# Designing a minibinder for a DUF3168 protein

The target is a DUF3168 domain-containing protein from Jeotgalibacillus.

Target sequence: MSVTGVIQNALAPVTVPTALHFYSGSATTYVIYFEVVDRPNIHTDNKLQNTLSNVQVSVYSKSNYNALVSQVKELMAEAEFLFTGGIPGYETDTGYYYYHLTYNYSMKLSD

Starting binder sequence: NNLSPAERAAAEEDLRNRKRALRHLYTPQRAFQIFADKYEDLADKTDSKRKKAFNQTQARLQQAGVDLAQEVIEEVQARIAELEALLQ

Predicted starting complex, target first:
């Protein structure tokens, strides 16, 4: 299963739209994510190699998103993504509040 | 062009949503850049070869995120151009 598939499964309980890279629908609360992959971060025994990835999950809303952000954090932690930082803000030209959450993830290629 | 009223309305909605999506892409791209800069700074300040290599790897991952976001921005811009041509 790809890291993208792991993210989709982890966020399945989220009831607002979730989308890879961008959301082009009409909801005013939604989640997007990016997944960036690099070389395996484990070099042992020639048996297993892990994919190291960085994941950015961004919550957008015109209303209070605190419960949704907390839910995303819990779901990502349950799926074993390591939280590495968050950047909240406000987009003045769209009127949306946002929260960009970043994670590291290591996945064994044989699994 | 040959759009029905319903097809025109749907394309106009898609165009508005794509323009909003484009605006949103700049802030996650900036977030990738912010973290890339942070990891580069940490790598510069670290004496340990192991810790320096880890921070350099993280910086490269974040920079690749900036590049990925740019590719997505260009994809969305291309779709916007298609929709604008369709609706002219």
């Amino acid at each position: 299963m790809s890291v993208t598939g792991v993210i989709q499964n982890a966020l399945a309980p989220v009831t607002v739209p979730t989308a890879l890279h961008f959301y082009s629908g009409s909801a005013t609360t939604y989640v997007i994510y990016f997944e960036v992959v690099d070389r395996p971060n484990i070099h042992t025994d020639n048996k297993l190699q892990n994919t190291l990835s960085n994941v950015q999950v961004s919550v957008y809303s015109k209303s209070n998103y605190n419960a949704l952000v907390s839910q995303v954090k819990e779901l990502m932690a349950e799926a074993e993504f390591l939280f590495t930082g968050g950047i909240p803000g406000y987009e003045t030209d769209t009127g949306y509040y946002y929260y960009h959450l970043t994670y590291n993830y290591s996945m064994k290629l044989s699994d | 062009n040959n759009l029905s009223p319903a097809e025109r309305a749907a394309a106009e909605e898609d165009l508005r949503n794509r323009k909003r999506a484009l605006r949103h892409l700049y802030t996650p791209q900036r977030a990738f850049q912010i973290f890339a800069d942070k990891y580069e700074d940490l790598a510069d300040k670290t004496d340990s070869k192991r810790k320096k290599a880890f921070n350099q790897t993280q910086a490269r991952l974040q920079q690749a995120g900036v590049d990925l976001a740019q590719e997505v921005i260009e994809e969305v811009q291309a779709r916007i151009a298609e929709l604008e041509a369709l609706l002219q």

Nothing here has been measured in a lab: every structure and every effect on binding is a model's prediction.

1. The first mutant makes two swaps in the binder's second helix, Gln62Glu and Glu75Trp, and ranks far worse than the starting design, our baseline. Gln62 hydrogen-bonds to target Asn54, while Glu75 has no stable contact. Glutamate cannot donate a hydrogen bond as glutamine can, which may matter, but the mutant has no reliable docked structure and either swap could be responsible.

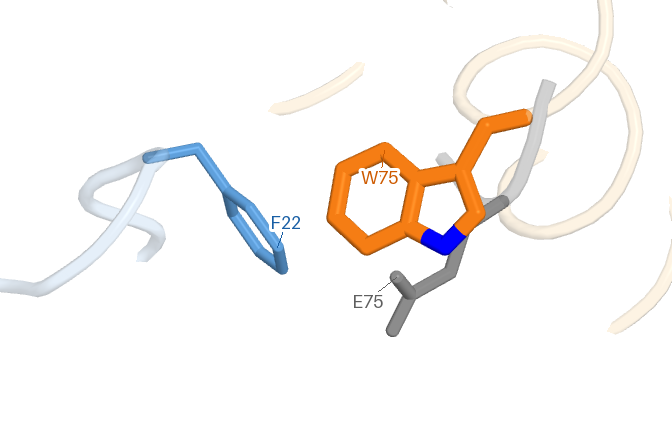
Glu75Trp near target Phe22, overlaid on the baseline pose, with the old side chain gray, the new one orange and the target's residue blue. The close-ups each come from a single predicted structure, whose polar contacts are dashed; a bond that most other predictions lack is treated as absent in the text.

2. Arg18Asp and Arg20Met, in the first helix, send computed binding sharply down. In the baseline, Arg18 rests against target Phe22, while Arg20 touches target Tyr96 and hydrogen-bonds to the backbone of Gly25. Methionine's side chain cannot make that bond, and aspartate offers an aromatic ring little surface. Both are plausible costs, though the new contacts are uncertain.

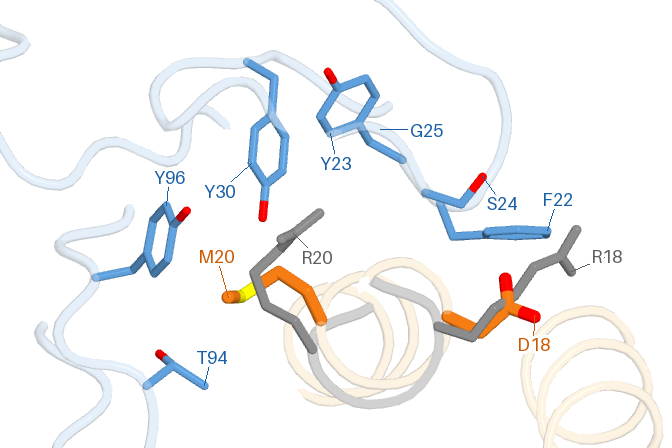
Arg18Asp and Arg20Met overlaid on the baseline pose, with target residues including Phe22, Gly25 and Tyr96.

3. Asn17Ser with Thr27Ile is predicted to be very harmful. On the first helix, Asn17 hydrogen-bonds to the backbone of target Ser24, and Thr27 to target Tyr60, Glu91 and His100. No convincing complex emerges for the mutant. Isoleucine removes a hydroxyl from a polar site, a likely problem, although the shorter serine at 17 may contribute.

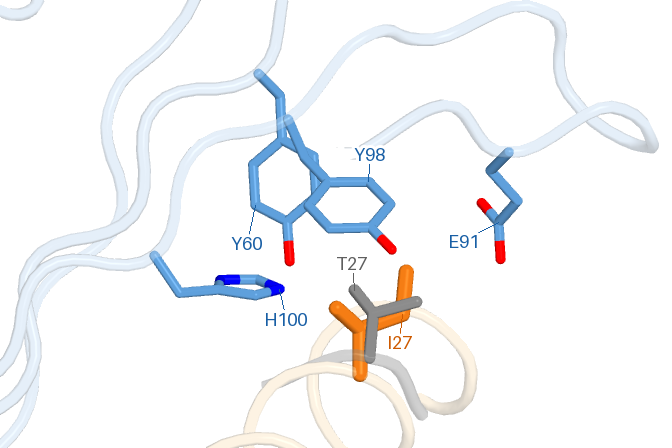
Thr27Ile among target Tyr60, Glu91, Tyr98 and His100.

4. Arg60Gln and Gly65Glu have a strongly negative predicted effect. Both original residues sit on the second helix and only graze the target, Arg60 at Asp38 and Gly65 at Val36. The mutant cannot be placed reliably, and such light contacts explain little. Perhaps glycine's small size lets the helix lie where a charged side chain would crowd it.

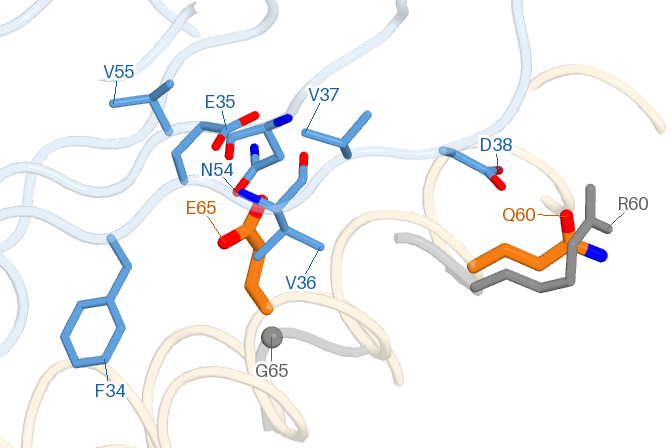
Arg60Gln and Gly65Glu overlaid on the baseline pose, near target Val36, Asp38 and their neighbors.

5. With His24Asn and Gln62Tyr, computed binding goes down steeply. His24, on the first helix, hydrogen-bonds to target Tyr30 and Glu91 and nestles against Tyr60, Thr94 and Tyr96. Asparagine is probably too small to replace that ring, while tyrosine at 62 may disturb the bond to target Asn54. Without a dependable structure, both remain guesses.

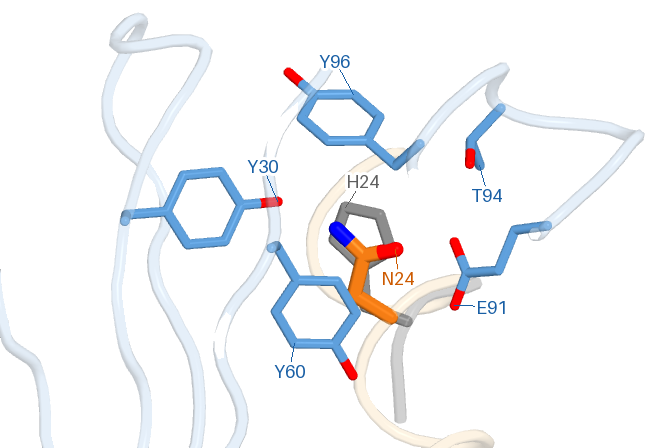
His24Asn overlaid on the baseline pose, among target Tyr30, Tyr60, Glu91, Thr94 and Tyr96.

6. Val76His, on its own, is predicted to be severely damaging. Val76 gives the second helix a hydrophobic contact with target Phe22, a ring that binder Ala21, Leu25 and Val72 also touch. The mutant's docking is unresolved, but a larger, more polar histidine likely fits poorly in this greasy cluster.

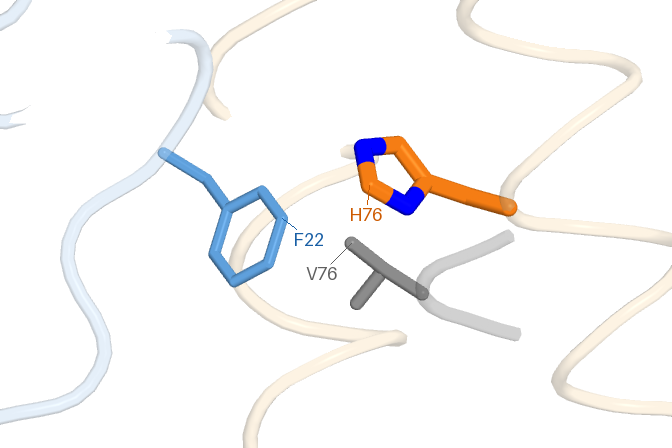
Val76His beside target Phe22.

7. Pro28Lys ranks far worse than the baseline. This first-helix proline lies against target Phe34 and His100, and its backbone hydrogen-bonds to target Gln56. The lysine mutant yields no trustworthy arrangement. Its long, positively charged side chain may be hard to accommodate against these target strands.

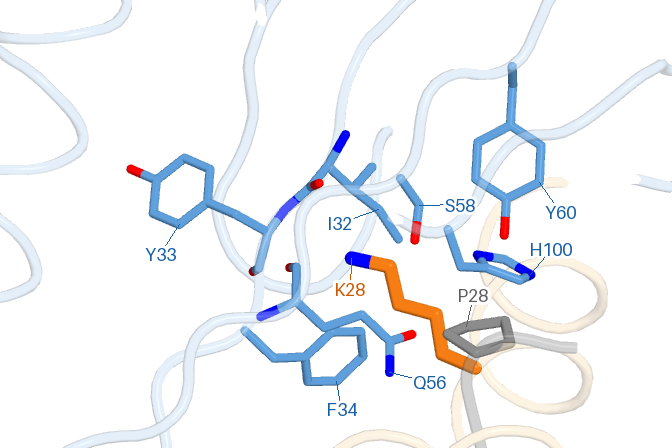
Pro28Lys overlaid on the baseline pose, with target residues including Phe34, Gln56, Tyr60 and His100.

8. Leu61Met brings a large drop in computed binding. From the second helix, Leu61 contacts target Val36, Asp38, Leu52 and Asn54. Methionine keeps Leu52 and Asn54 and adds Ser53, but lets go of Val36 and Asp38. Elsewhere, binder His24 stops packing against target Glu91. Since both side chains at 61 are hydrophobic, the site seems to prefer leucine's particular shape.

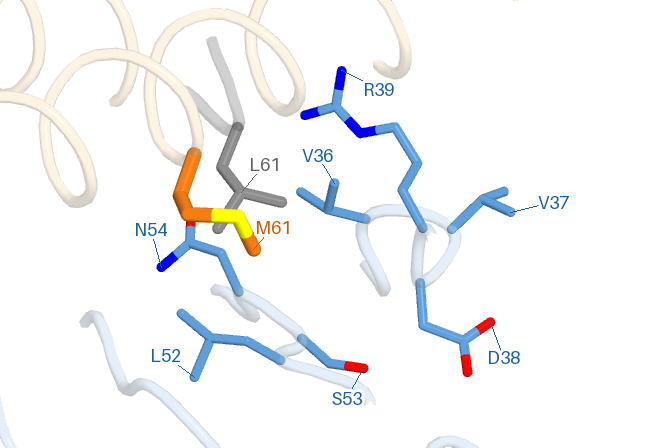
Leu61Met with target residues including Val36, Asp38, Leu52, Ser53 and Asn54.

9. Arg18Ala and Leu68Tyr together are predicted to be highly harmful. Alanine at 18 no longer holds contact with target Phe22, and on the second helix, tyrosine at 68 meets target Val36 where leucine met Phe34. Binder His24 also loses packing with target Glu91 and Thr94. Poorer coverage of the target's phenylalanines is a reasonable explanation, though neither swap is isolated.

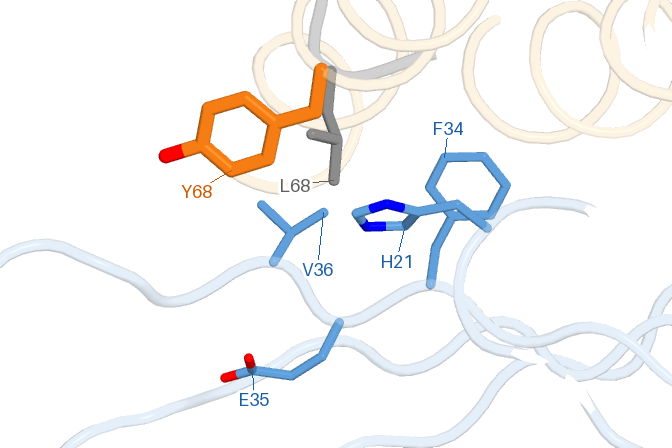
Leu68Tyr with target His21, Phe34, Glu35 and Val36.

10. The mutant carrying Ala31Ile and Phe32His ranks much worse. In the first helix, Ala31 originally touches target His100, and Phe32 covers target Phe34, Val36 and Gln56. Now the binder shifts: Ile31 sits on Phe34 and Val36, while His32 touches Val36 and hydrogen-bonds to the backbone of target Glu35. New contacts appear elsewhere, but binder Arg18 leaves target Phe22 and binder His24 loses its backbone bond to target Tyr60. The altered shape and polarity apparently cost contacts farther along the helix.

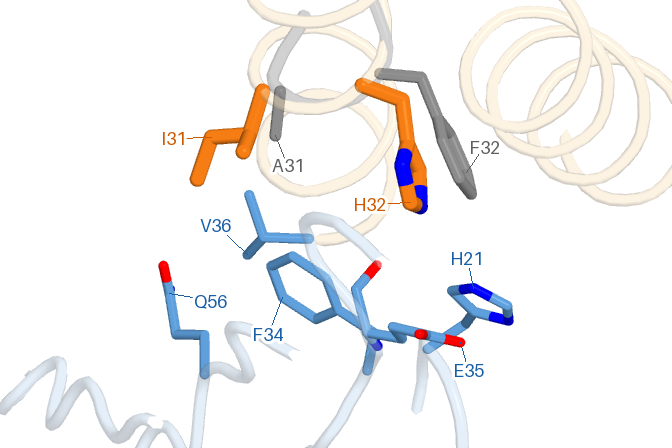
Ala31Ile and Phe32His near target Phe34, Glu35, Val36 and Gln56, with the old binder overlaid on the new pose.

11. Arg18Phe makes computed binding go up, and this mutant becomes the baseline. Phenylalanine keeps arginine's contact with target Phe22 and adds target Ser24. A flat, nonpolar ring probably suits that aromatic neighbor better than a flexible, charged chain. Binder Arg23 also gains packing against target Asp93. Binder His24 loses its packing with target Glu91 here too, so that loss alone is unlikely to explain the earlier drops.

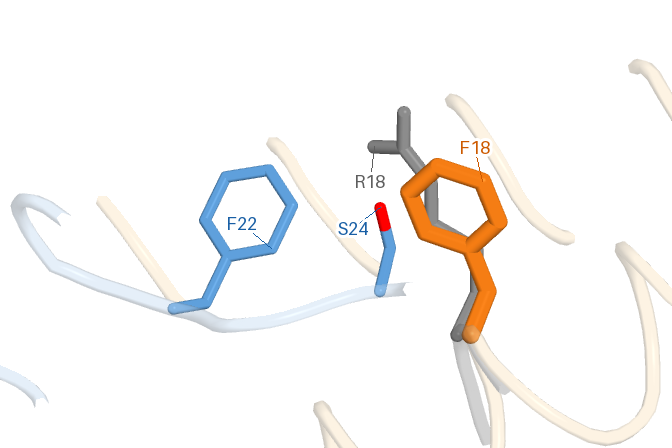
Arg18Phe beside target Phe22 and Ser24.

12. Ala69Arg, added to the Phe18 baseline, has a large negative predicted effect. Ala69, on the second helix, only brushes target Phe34. The mutant's placement is uncertain, but arginine would bring bulk and charge toward a ring already surrounded by hydrophobic binder residues. A lightly contacting position may still have little room to spare.

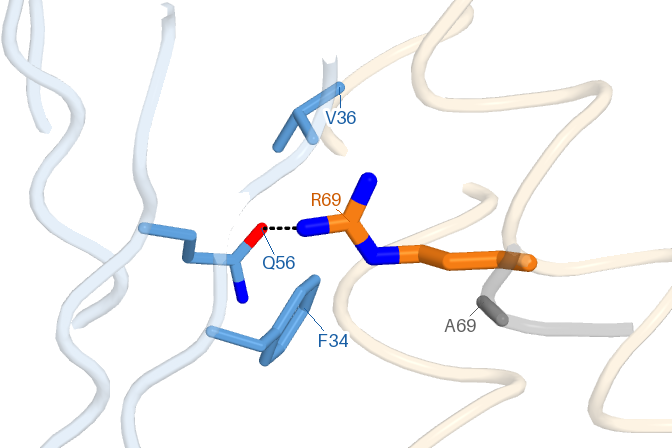
Ala69Arg with target Phe34, Val36 and Gln56.

13. Arg20His with Arg79Trp ranks far worse. Histidine at 20 still touches target Tyr96 but loses arginine's hydrogen bonds to the target backbone at Tyr23 and Gly25. On the second helix, Arg79 skims target Phe22, whereas tryptophan finds no lasting contact. Binder Leu25 also comes away from target Phe34. The missing hydrogen bonds suggest that arginine's reach matters at 20, though the tryptophan may share the blame.

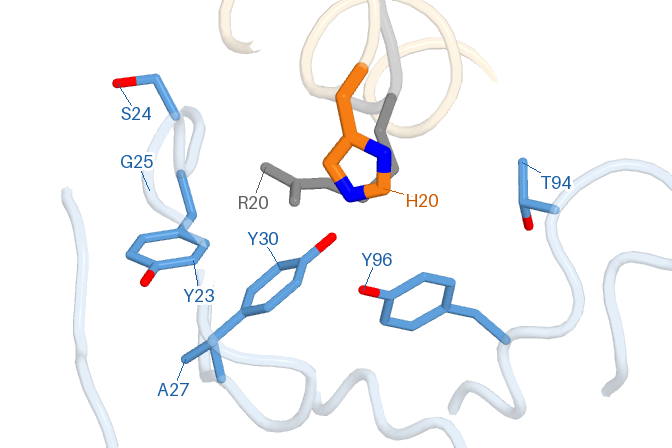
Arg20His with target residues including Tyr23, Gly25 and Tyr96.

14. Phe18Asn and Leu61Val are predicted to be very damaging. Asparagine removes the ring that lies against target Phe22 and Ser24, and valine shortens the side chain that spans target Val36, Asp38, Leu52 and Asn54. Lost packing at either site would agree with earlier mutants, but there is no reliable structure to show it.

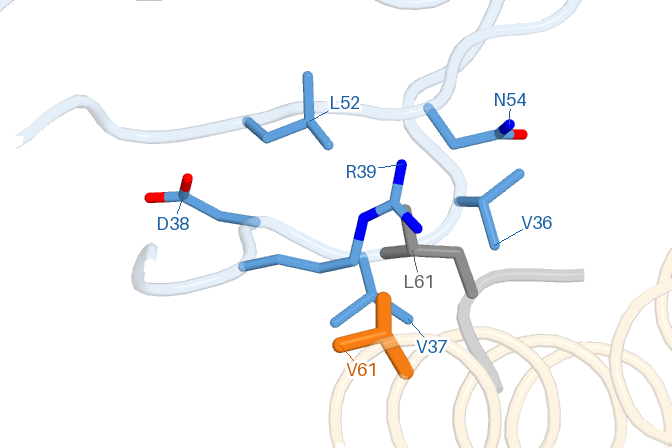
Leu61Val with target residues including Val36, Asp38, Leu52 and Asn54.

15. Thr27Ser and Pro28Glu are predicted to be helpful, and both join Phe18 in the baseline. Serine keeps the hydrogen bonds to target His100 but gives up threonine's contacts with target Tyr60, Glu91 and Tyr98. Glutamate retains proline's contacts, reaches target Ser58 and takes over the hydrogen bond to Tyr60. Farther away, binder Glu13, Asn17 and Arg20 gain hydrogen bonds to target Ser26, the Gly25 backbone and Tyr30, respectively, although some packing is lost, including that of binder Leu25 against target Phe22. Unlike lysine, glutamate can accept a hydrogen bond from tyrosine, which may explain their different fates, but the credit belongs to the pair of swaps.

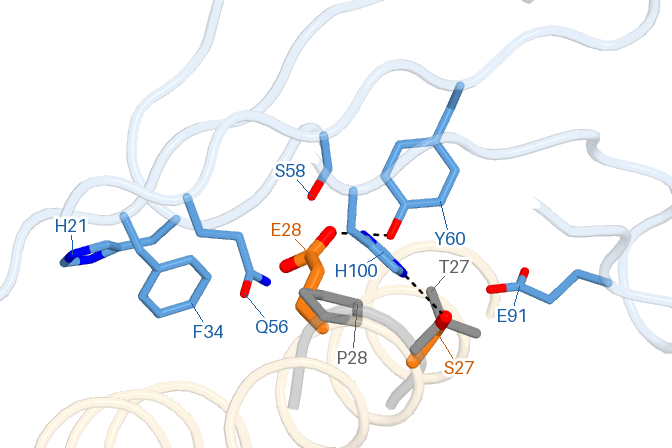
Thr27Ser and Pro28Glu with target residues including Phe34, Ser58, Tyr60 and His100.

16. With Ala21Val, computed binding falls far below the baseline. Valine keeps this first-helix position's contact with target Phe22 and adds target Ser24. However, the hydrogen bonds from binder Glu13 to target Ser26 and from binder Asn17 to target Gly25 disappear, as does binder Arg20's packing against target Tyr30. The branched side chain may wedge the helix away from this target loop.

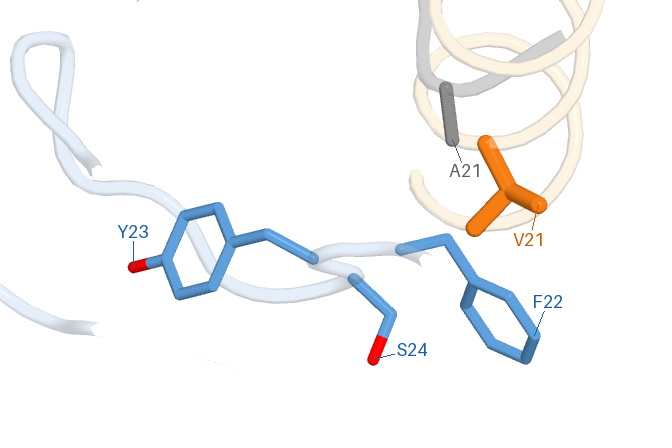
Ala21Val beside target Phe22, Tyr23 and Ser24.

The best design overall is mutant 15, carrying Arg18Phe, Thr27Ser and Pro28Glu. It ranks far better than the start, and its interface is predicted with confidence.

Final binder sequence: NNLSPAERAAAEEDLRNFKRALRHLYSEQRAFQIFADKYEDLADKTDSKRKKAFNQTQARLQQAGVDLAQEVIEEVQARIAELEALLQ

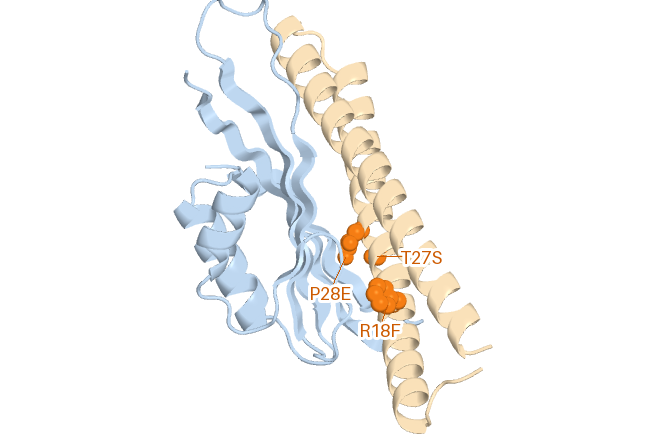
The final complex, with the target pale blue, the binder pale orange and the side chains from Arg18Phe, Thr27Ser and Pro28Glu as orange spheres.

So what does this target want? The predictions favor closely fitted hydrophobic cover for its phenylalanines. Target Phe22 takes an aromatic ring at binder position 18, a small alanine at 21 and valines at 72 and 76. Target Phe34 is covered by binder Leu25, Phe32, Leu68 and Ala69. At binder position 61, leucine is the preferred shape among those tried. Binder Ile34 and Phe35 extend the interface to target Ile87, though no swap tests them.

The predictions also favor a polar network along the binder's first helix. Asn17 and a long Arg20 bond to the backbone of the target loop from Tyr23 to Gly25, and binder His24 supplies a hydrogen-bonding ring among the target's tyrosines. A small hydroxyl at binder position 27, paired with glutamate at 28, engages target His100 and Tyr60.

The clearest things to avoid in the binder come from single swaps: extra bulk at 21, lysine at 28, methionine at 61, arginine at 69 and histidine at 76. Paired swaps argue more tentatively against short side chains at 18 and against replacing Arg20, His24, Phe32, Gln62 or Gly65. Above all, the predictions favor new contacts that leave the wider interface largely intact.